# Swapping Residues on a Two-Helix Minibinder

The target is a Panacea domain-containing protein from Dyella.

Target sequence: MFKPEKVAQVAAYLLRKEGRPAPYMKLLKLMYLADRESVRLYGDTLSGDRLVSMPHGPVLSLVYELMNGAREDDHWSRWIAARTAYDINTTAQSNHWDLDELSGPDREILDQTYARFGAMSQWDLRDWTHKNCQEWEDPNGSSFDIKPEKLFLALGVEEKEASERAEKYRERRSLDRVLSRYR

Starting binder sequence: DLEKLEEKFEELKEATREHYEAKKEAILNAGGELSEEQRKEALEFAEEEFKYYMEDIDGLLALAIETYLEEQ

Co-folded model of the target and the binder:
């Protein structure tokens, strides 16, 4: 389930590892790759966000809107400052806060993701996701949802099992939508 | 509403243009600090960066509009 405070803490965790403002497209790609690893290991994302193919590679839809101010949420903005030019960083107030939304497995995935990809530029990450994320399809200047079947196949899951896991993935997303109406 | 969303994206585009123009001006005014080749490479990179982020803003606008309409 998508929870703004949790995704803000995921972003903050990665920004603390960066140690300085990062290009928001770099952060967005790192968060996508962390979700991808979560799906590989556990069959679901860390973020609960929509996975979308964009011309510059795959993105997390709601996180992308939050990073650019197209979507406003106080639980996000307490942790993540408005971007400056192309860069994003944590708020000064949040630098001492505990990351209590992040589980041990969450932190392990984020550590591994940053160790593998954290030295890459946003340009390198774009190129890497274009070449290596087989779930991504060039949308010809538009966008469309990444199909969970394609994601599981890209992660090496056999076709029949990929269909089964994709169905469970969709069922969880459908339940989340229904439950979000009753908040 | 949709109108406010479009206004926000026009603000992002204008900020991006202003940032690009400021960067381009700084490169041109660097004087002897940059060789002719370094200046050319810096200007090309700045333009490529600008085009990248302008495309990004256009893509995000399309996505945000789609999301807004689906939430209606």
């Amino acid at each position: 389930m998508f929870k703004p405070e949790k995704v803000a803490q995921v972003a903050a965790y990665l920004l603390r590892k960066e140690g300085r403002p990062a290009p928001y497209m770099k952060l967005l790609k790192l968060m996508y790759l962390a979700d991808r690893e979560s799906v590989r290991l556990y069959g679901d994302t860390l973020s609960g966000d929509r996975l979308v193919s964009m011309p510059h590679g795959p993105v997390l839809s709601l996180v992308y809107e939050l990073m650019n101010g197209a979507r406003e949420d106080d639980h996000w903005s307490r942790w993540i400052a408005a971007r400056t030019a192309y860069d994003i960083n944590t708020t000064a107030q949040s630098n001492h806060w505990d990351l209590d939304e992040l589980s041990g497995p969450d932190r392990e995935i984020l550590d591994q993701t940053y160790a593998r990809f954290g030295a890459m530029s946003q340009w390198d990450l774009r190129d890497w996701t274009h070449k290596n994320c087989q779930e991504w399809e060039d949308p010809n200047g538009s966008s469309f949802d990444i199909k969970p079947e394609k994601l599981f196949l890209a992660l090496g899951v056999e076709e029949k099992e990929a269909s089964e896991r994709a169905e469970k993935y969709r069922e969880r997303r459908s339940l989340d939508r229904v439950l979000s109406r009753y908040r | 509403d949709l109108e406010k969303l479009e206004e926000k994206f026009e603000e992002l585009k204008e900020a991006t243009r202003e940032h690009y123009e400021a960067k381009k001006e700084a490169i041109l005014n660097a004087g002897g600090e940059l060789s002719e080749e370094q200046r050319k490479e810096a200007l090309e990179f700045a333009e490529e960066e600008f085009k990248y982020y302008m495309e990004d803003i256009d893509g995000l606008l399309a996505l945000a509009i789609e999301t807004y309409l689906e939430e209606q």

Every structure and every binding outcome below is computed; none has been measured in a laboratory.

## L12I, E49R, Y52F

Problem: In the starting design, binder Leu12 only grazes target Asn68 and Arg83. Glu49 packs against target Tyr86 and Trp123, and Tyr52 against Met25, His56 and Trp123. What is the expected binding outcome of making all three swaps?

Solution: Likely much impaired relative to the starting design, which stays the working design. The model no longer settles on a reliable binding arrangement, so there are no new contacts to read. Reversing the charge at position 49 is the most drastic change and may be to blame, but this step cannot separate the three.

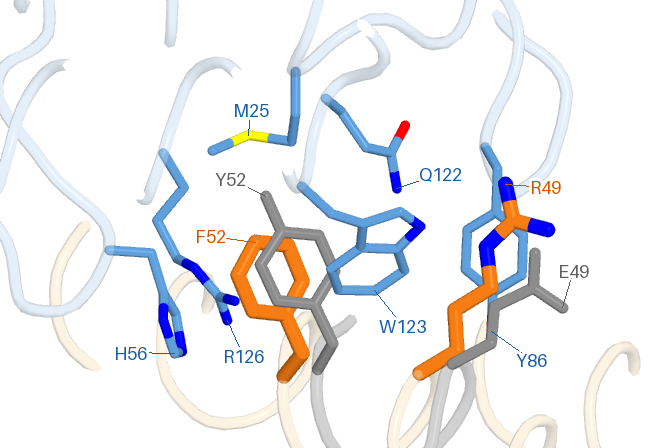
Close-up of Y52F and E49R near target Met25, His56, Tyr86, Gln122, Trp123 and Arg126; old side chains are gray, new ones orange and target residues blue. Here and below, any dashes link polar atoms that lie close in one sampled model; a bond that most other predictions lack is treated as absent in the text.

## Y53F, E66D, E70A

Problem: Binder Tyr53 packs against target Tyr24, Met25 and Tyr86 and hydrogen-bonds to Gln122. Glu66 brushes Arg50 and Ser143, and Glu70 brushes Arg50. Weaker or stronger: the binder with these swaps?

Solution: Neither, by prediction; the working design is unchanged. Phe53 loses the hydrogen bond but keeps its three packing partners and adds target Trp123. Asp66 and Ala70 make no steady contact. The aromatic ring at 53 probably matters more than its hydroxyl.

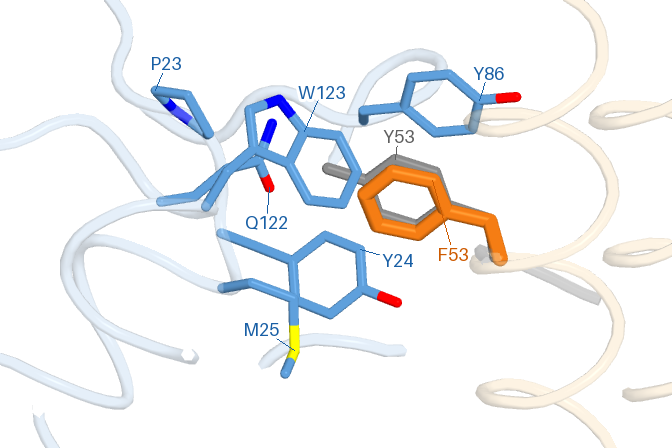
Close-up of Y53F with target Pro23, Tyr24, Met25, Tyr86, Gln122 and Trp123.

## K8P

Problem: Binder Lys8 hydrogen-bonds to the backbone of target Gly69, packs on that residue and forms a salt bridge with Glu72. Compare the K8P variant with the working design: which binds the target more tightly?

Solution: The working design does, by a large predicted margin, so Lys8 stays. Pro8 only skims target Gly69 and Ala70. Elsewhere, binder Asp56 loses its hydrogen bonds to Tyr24 and Tyr64, and Thr67 loses one to Glu65. A likely reason is that proline has no charge to offer Glu72 and no side-chain hydrogen bond to replace lysine's.

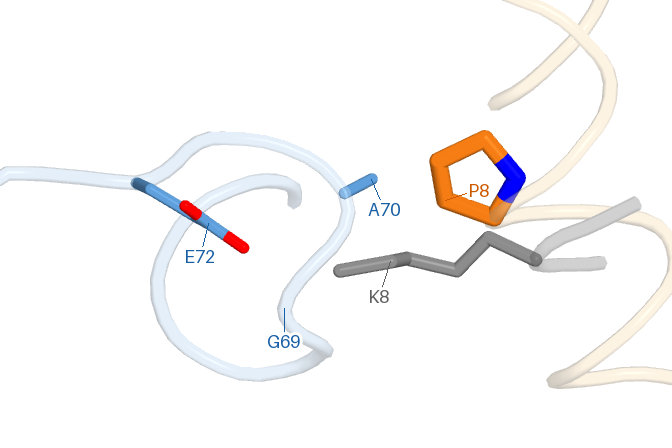
Close-up of K8P with target Gly69, Ala70 and Glu72.

## Y52W

Problem: Binder Tyr52 packs on target Met25, His56 and Trp123. Is replacing it with the larger tryptophan likely to be harmful to binding?

Solution: No, the predicted effect is neutral, and Tyr52 stays. Trp52 keeps all three partners, also packs on target Arg126 and hydrogen-bonds to His56. Binder Leu63 and Thr67 gain packing on Tyr64 and Glu65 respectively. The contacts alone don't explain why these additions bring no predicted benefit.

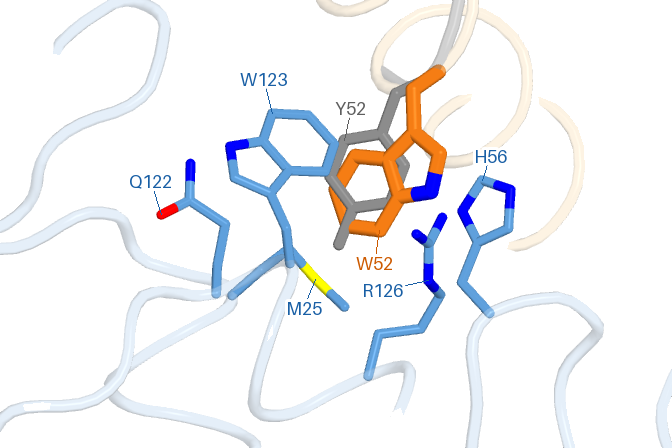
Close-up of Y52W with target Met25, His56, Gln122, Trp123 and Arg126.

## H19M, E49F, Y53L, G59I

Problem: Binder His19 packs on target Ala85 and Tyr86, Glu49 on Tyr86 and Trp123, and Tyr53 on Tyr24, Met25 and Tyr86, with a hydrogen bond to Gln122. Gly59 just reaches Met54. What is the expected outcome of this four-way swap?

Solution: Likely comparable to the working design, which is kept. The binder, however, is modelled in a different pose. Met19 now meets target Ala70, Phe49 packs on Tyr64, Glu65, Asn68 and Ala70, Leu53 packs on Glu65, and Ile59 grazes Arg177. With the whole binder relocated, the result says little about any one position.

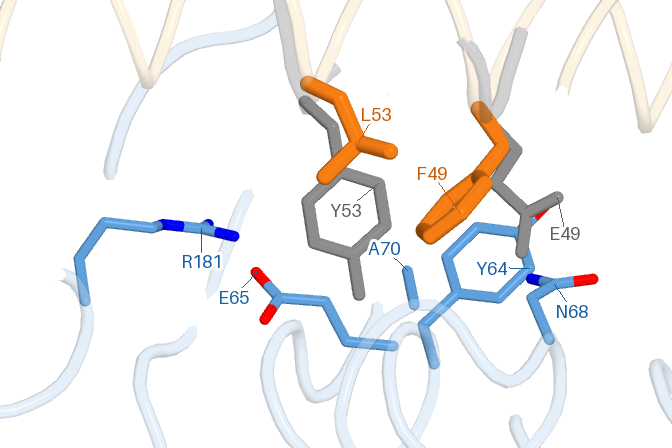
Close-up of Y53L and E49F, with the old binder laid onto the new pose, near target Tyr64, Glu65, Asn68, Ala70 and Arg181.

## G59D

Problem: Binder Gly59 has only a faint contact with target Met54. Weaker or stronger: the binder with G59D?

Solution: Stronger, by prediction, and Asp59 is carried forward in the working design. It packs on target Pro55. Nearby, binder Leu63 gains packing on Met54 and Tyr64, and Thr67 on Glu65. Glycine has no side chain to offer, so the benefit may come from filling space beside the loop.

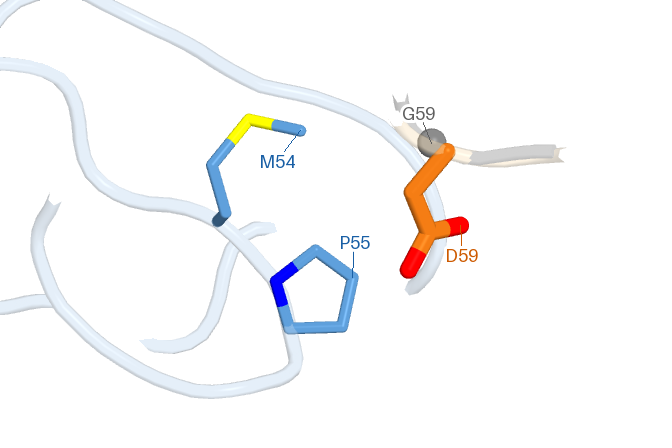
Close-up of G59D with target Met54 and Pro55.

## K8R, A15M, L60F

Problem: In the working design, binder Lys8 packs on target Gly69, Ala15 has no steady contact, and Leu60 packs on Tyr64, Glu65 and Asn68. Compare the variant carrying all three swaps with the working design: which binds more tightly?

Solution: The variant, by prediction, and all three swaps are carried forward. Arg8 hydrogen-bonds to the backbone of target Asn68 while still packing on Gly69. Met15 reaches Thr84, and Phe60 adds Ala70 to its partners. A few neighboring contacts are traded away. Larger side chains probably cover more of the target, though the step doesn't show which swap matters.

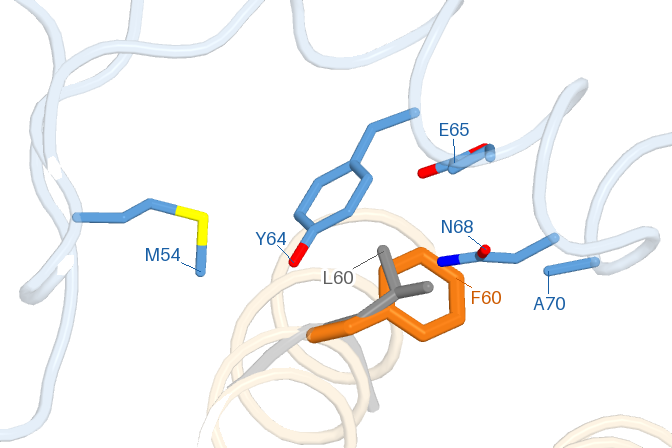
Close-up of L60F with target Met54, Tyr64, Glu65, Asn68 and Ala70.

## L63F

Problem: Binder Leu63 packs on target Val52, Met54 and Tyr64. Is L63F likely to be harmful to binding?

Solution: No, likely neutral, and Leu63 stays for now. Phe63 keeps those partners and adds Ser61 and Glu65. Meanwhile, binder Tyr53 loses its packing on Trp123 and Thr67 its hydrogen bond to Arg50. These losses may offset the larger ring's gains.

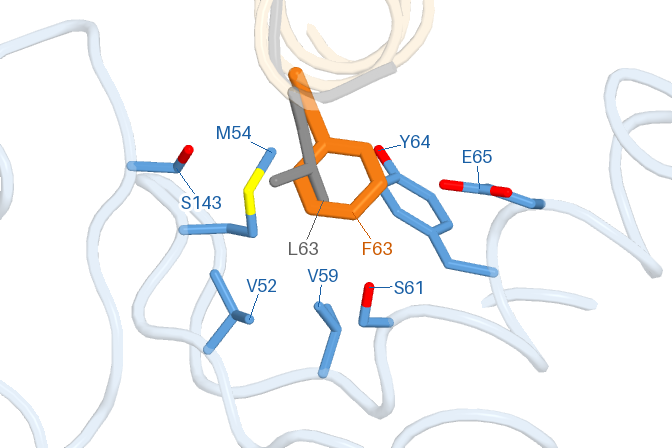
Close-up of L63F with target Val52, Met54, Val59, Ser61, Tyr64, Glu65 and Ser143.

## E49F

Problem: Binder Glu49 packs on target Tyr86 and Trp123. What is the expected binding outcome of E49F, made alone?

Solution: Likely much impaired relative to the working design, which keeps Glu49. The pose shifts, and Phe49 packs on target Met54 and Tyr64 instead. Binder Leu12 loses Arg83, and Tyr53 loses Trp123. An uncharged, greasy ring seems to favor a different patch of the target, pulling the binder out of place.

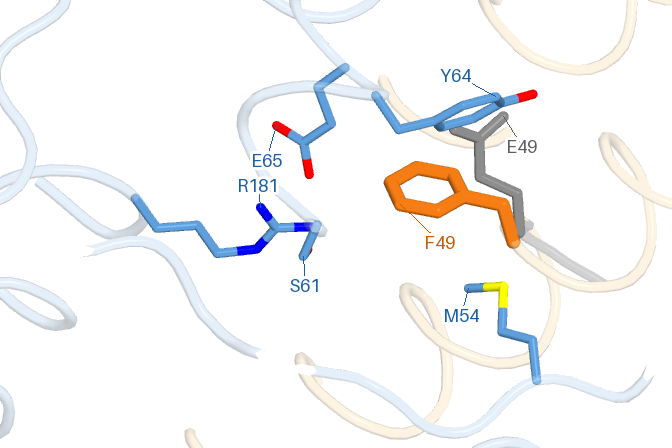
Close-up of E49F, with the old binder laid onto the new pose, near target Met54, Ser61, Tyr64, Glu65 and Arg181.

## L12F, E49R, Y53W, F60W

Problem: Binder Leu12 packs on target Asn68 and Arg83, and Glu49 on Tyr86 and Trp123. Tyr53 packs on Tyr24, Met25, Tyr86 and Trp123 and hydrogen-bonds to Gln122. Phe60 packs on Tyr64, Glu65, Asn68 and Ala70. Weaker or stronger: the binder with all four swaps?

Solution: Much weaker, by prediction; the working design stands. Again the model finds no dependable pose, so no new contacts can be described. E49R is present in both such failures, which makes the reversed charge a suspect, but it has never been tried alone.

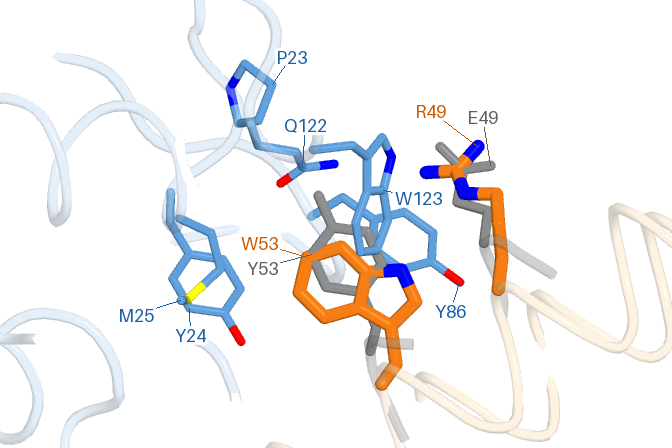
Close-up of Y53W and E49R with target Pro23, Tyr24, Met25, Tyr86, Gln122 and Trp123.

## F60L

Problem: Binder Phe60 packs on target Tyr64, Glu65, Asn68 and Ala70. Compare the F60L variant with the working design: which binds the target more tightly?

Solution: Neither; they are predicted to be equivalent, and Phe60 stays. Leu60 gives up only Ala70, which binder Phe9 now covers. Thr67 gains contact with Glu65, while Leu12 loses Asn68 and Leu63 loses Val52. Both side chains are hydrophobic, which probably suffices here.

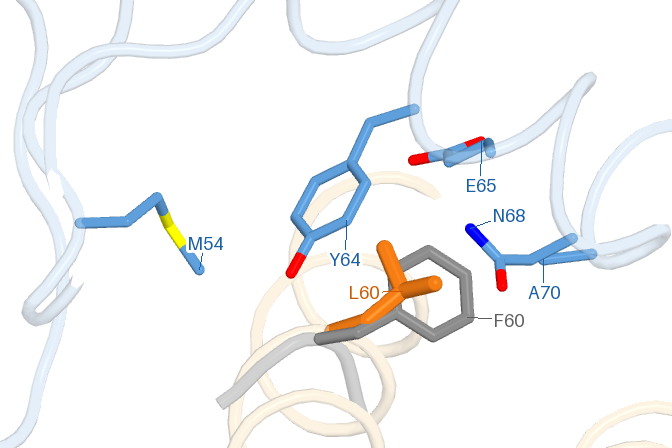
Close-up of F60L with target Met54, Tyr64, Glu65, Asn68 and Ala70.

## R8K, L28E, D59Y, F60N

Problem: Binder Arg8 hydrogen-bonds to the backbone of target Asn68 and packs on Gly69. Leu28 has no steady contact, Asp59 packs on Pro55, and Phe60 packs on Tyr64, Glu65, Asn68 and Ala70. Is this set of swaps likely to be harmful to binding?

Solution: Yes, likely harmful, so none is kept. Lys8 hydrogen-bonds to the backbone of target Gly69 and forms a salt bridge with Glu72. Glu28 still touches nothing steadily, and Tyr59 moves to Met54 and Tyr64. Asn60 hydrogen-bonds to Tyr64 but packs only on Tyr64 and Asn68. Losing hydrophobic bulk at 60 is one plausible cause, not an isolated one.

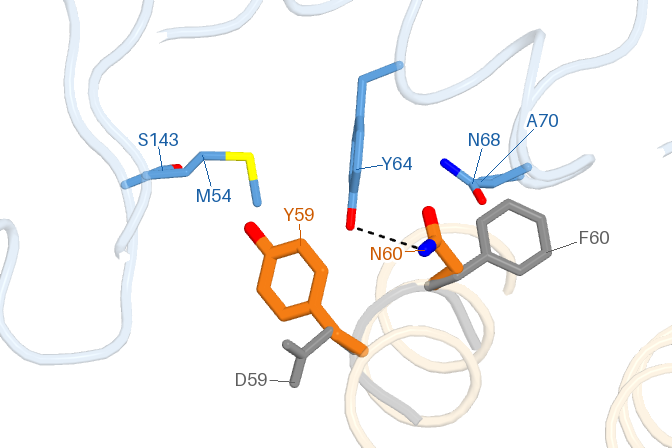
Close-up of F60N and D59Y, with the old binder laid onto the new pose, near target Met54, Tyr64, Asn68, Ala70 and Ser143.

## F9A, T16I, L63F, E66K

Problem: Binder Phe9 has no steady contact, and Thr16 lightly touches target Arg83, Ala85 and Tyr86. Leu63 packs on Val52, Met54 and Tyr64, and Glu66 grazes Ser143. What is the expected outcome of swapping all four?

Solution: Likely improved relative to the working design, and all four swaps are carried forward. Ile16 packs on target Tyr86, Phe63 adds Ser61 and Ser143, and Lys66 hydrogen-bonds to the backbone of Ser143. Ala9 remains without steady contact. Since L63F alone was predicted neutral, the gain probably needs one or more of the other swaps.

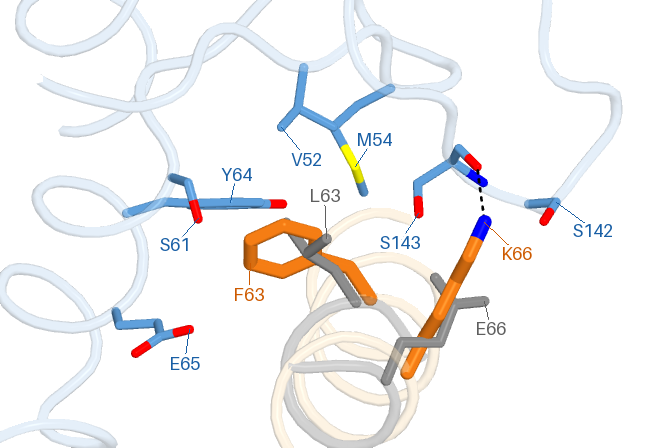
Close-up of L63F and E66K with target Val52, Met54, Ser61, Tyr64, Glu65, Ser142 and Ser143.

## L12Q, H19L, Y52V, Y53W

Problem: Binder Leu12 packs on target Asn68 and Arg83, His19 on Ala85 and Tyr86, and Tyr52 on Met25, His56 and Trp123. Tyr53 packs on Tyr24 and Tyr86 and hydrogen-bonds to Gln122. Weaker or stronger: the binder with these swaps?

Solution: Weaker, by prediction, and the working design is unchanged. Gln12 only skims its old partners, while Leu19 keeps its own. Val52 loses target Met25. Trp53 packs on Tyr24, Met25, Tyr86 and Trp123 but loses the Gln122 hydrogen bond. Valine's small, ringless side chain may contribute, but the swaps cannot be separated.

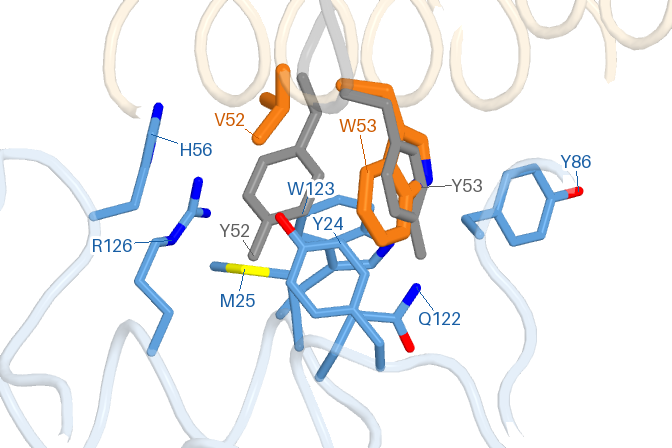
Close-up of Y53W and Y52V with target Tyr24, Met25, His56, Tyr86, Gln122, Trp123 and Arg126.

## Y52F

Problem: Binder Tyr52 packs on target Met25, His56 and Trp123. Compare the Y52F variant with the working design: which binds more tightly?

Solution: Neither; the prediction puts them level, and Tyr52 stays. Phe52 keeps all three partners, and the only loss is binder Asp56's packing on Met25. The ring appears to do the work, with the hydroxyl adding little.

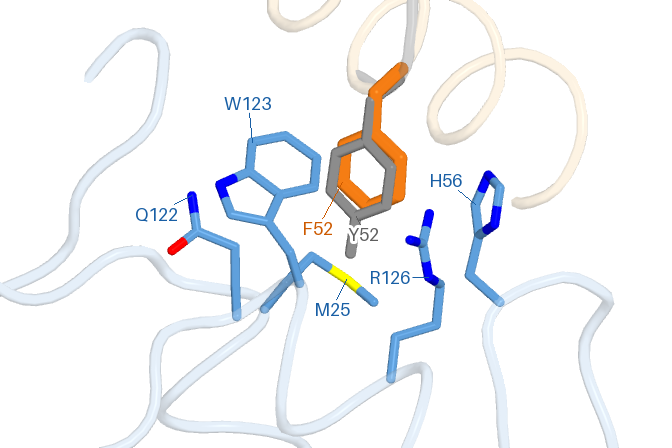
Close-up of Y52F with target Met25, His56, Gln122, Trp123 and Arg126.

## M15Y, F50Y, D59G, K66N

Problem: Binder Met15 packs on target Thr84 and Ala85, Phe50 grazes Tyr86, Asp59 packs on Pro55, and Lys66 hydrogen-bonds to the backbone of Ser143. Is this set of swaps likely to be harmful to binding?

Solution: Yes, likely harmful, and none is adopted. Tyr15 keeps only target Ala85, Tyr50 still just grazes Tyr86, Gly59 falls back to a faint touch on Met54, and Asn66 merely brushes Ser143. Losing the side chain at 59 and the charge at 66 may both contribute, though neither is isolated.

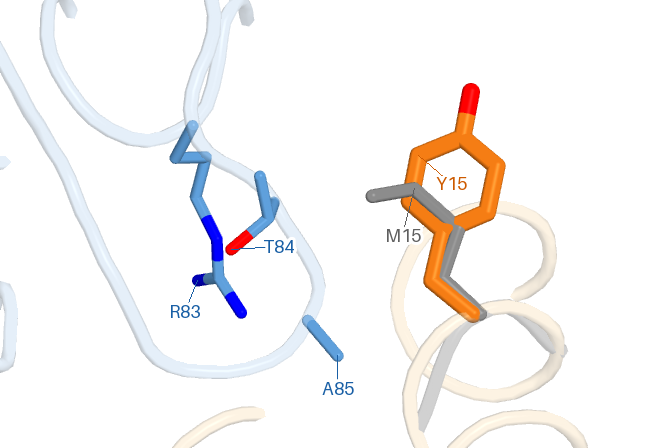
Close-up of M15Y with target Arg83, Thr84 and Ala85.

## The final design

The best design is the one reached with F9A, T16I, L63F and E66K, built on G59D and then K8R, A15M and L60F. It is predicted to bind far more strongly than the starting design.

Final binder sequence: DLEKLEERAEELKEMIREHYEAKKEAILNAGGELSEEQRKEALEFAEEEFKYYMEDIDDFLAFAIKTYLEEQ

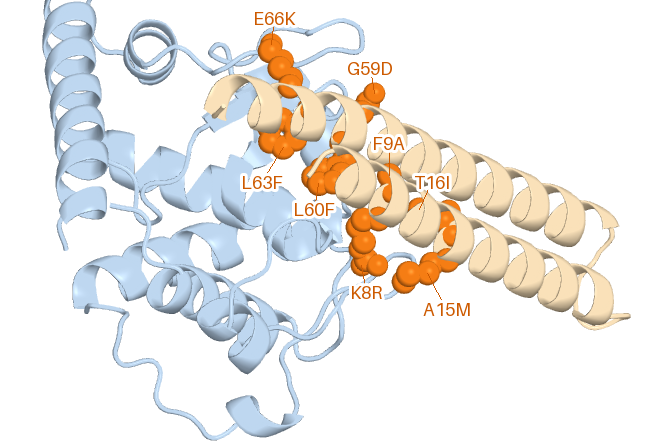
The whole final complex, with the target pale blue, the binder pale orange and the side chains that differ from the start shown as orange spheres.

## What this target wants from a binder

The predictions favor aromatic side chains at binder positions 52 and 53, facing target Tyr24, Met25, His56, Tyr86 and Trp123. At 52, tyrosine, phenylalanine and tryptophan come out level. At 53, phenylalanine looks tolerable, while tryptophan appears only in losing combinations.

Positions 60 and 63 call for hydrophobic bulk against the target's Tyr64 region; leucine and phenylalanine each serve. Position 8 wants a positive, hydrogen-bonding side chain near Asn68 and Gly69, and proline there is predicted to be very costly. Asp59 is the clearest single gain, beside Pro55. Met15, Ile16 and Lys66 arrived in winning groups, so their individual worth is unproven. Asp56, which hydrogen-bonds to Tyr24 and Tyr64, was never swapped.

Above all, keep Glu49 beside Tyr86 and Trp123. Phenylalanine alone is predicted to do great harm there, and arginine appears in both designs that lost a dependable pose. Whether any of these designs truly binds remains unknown.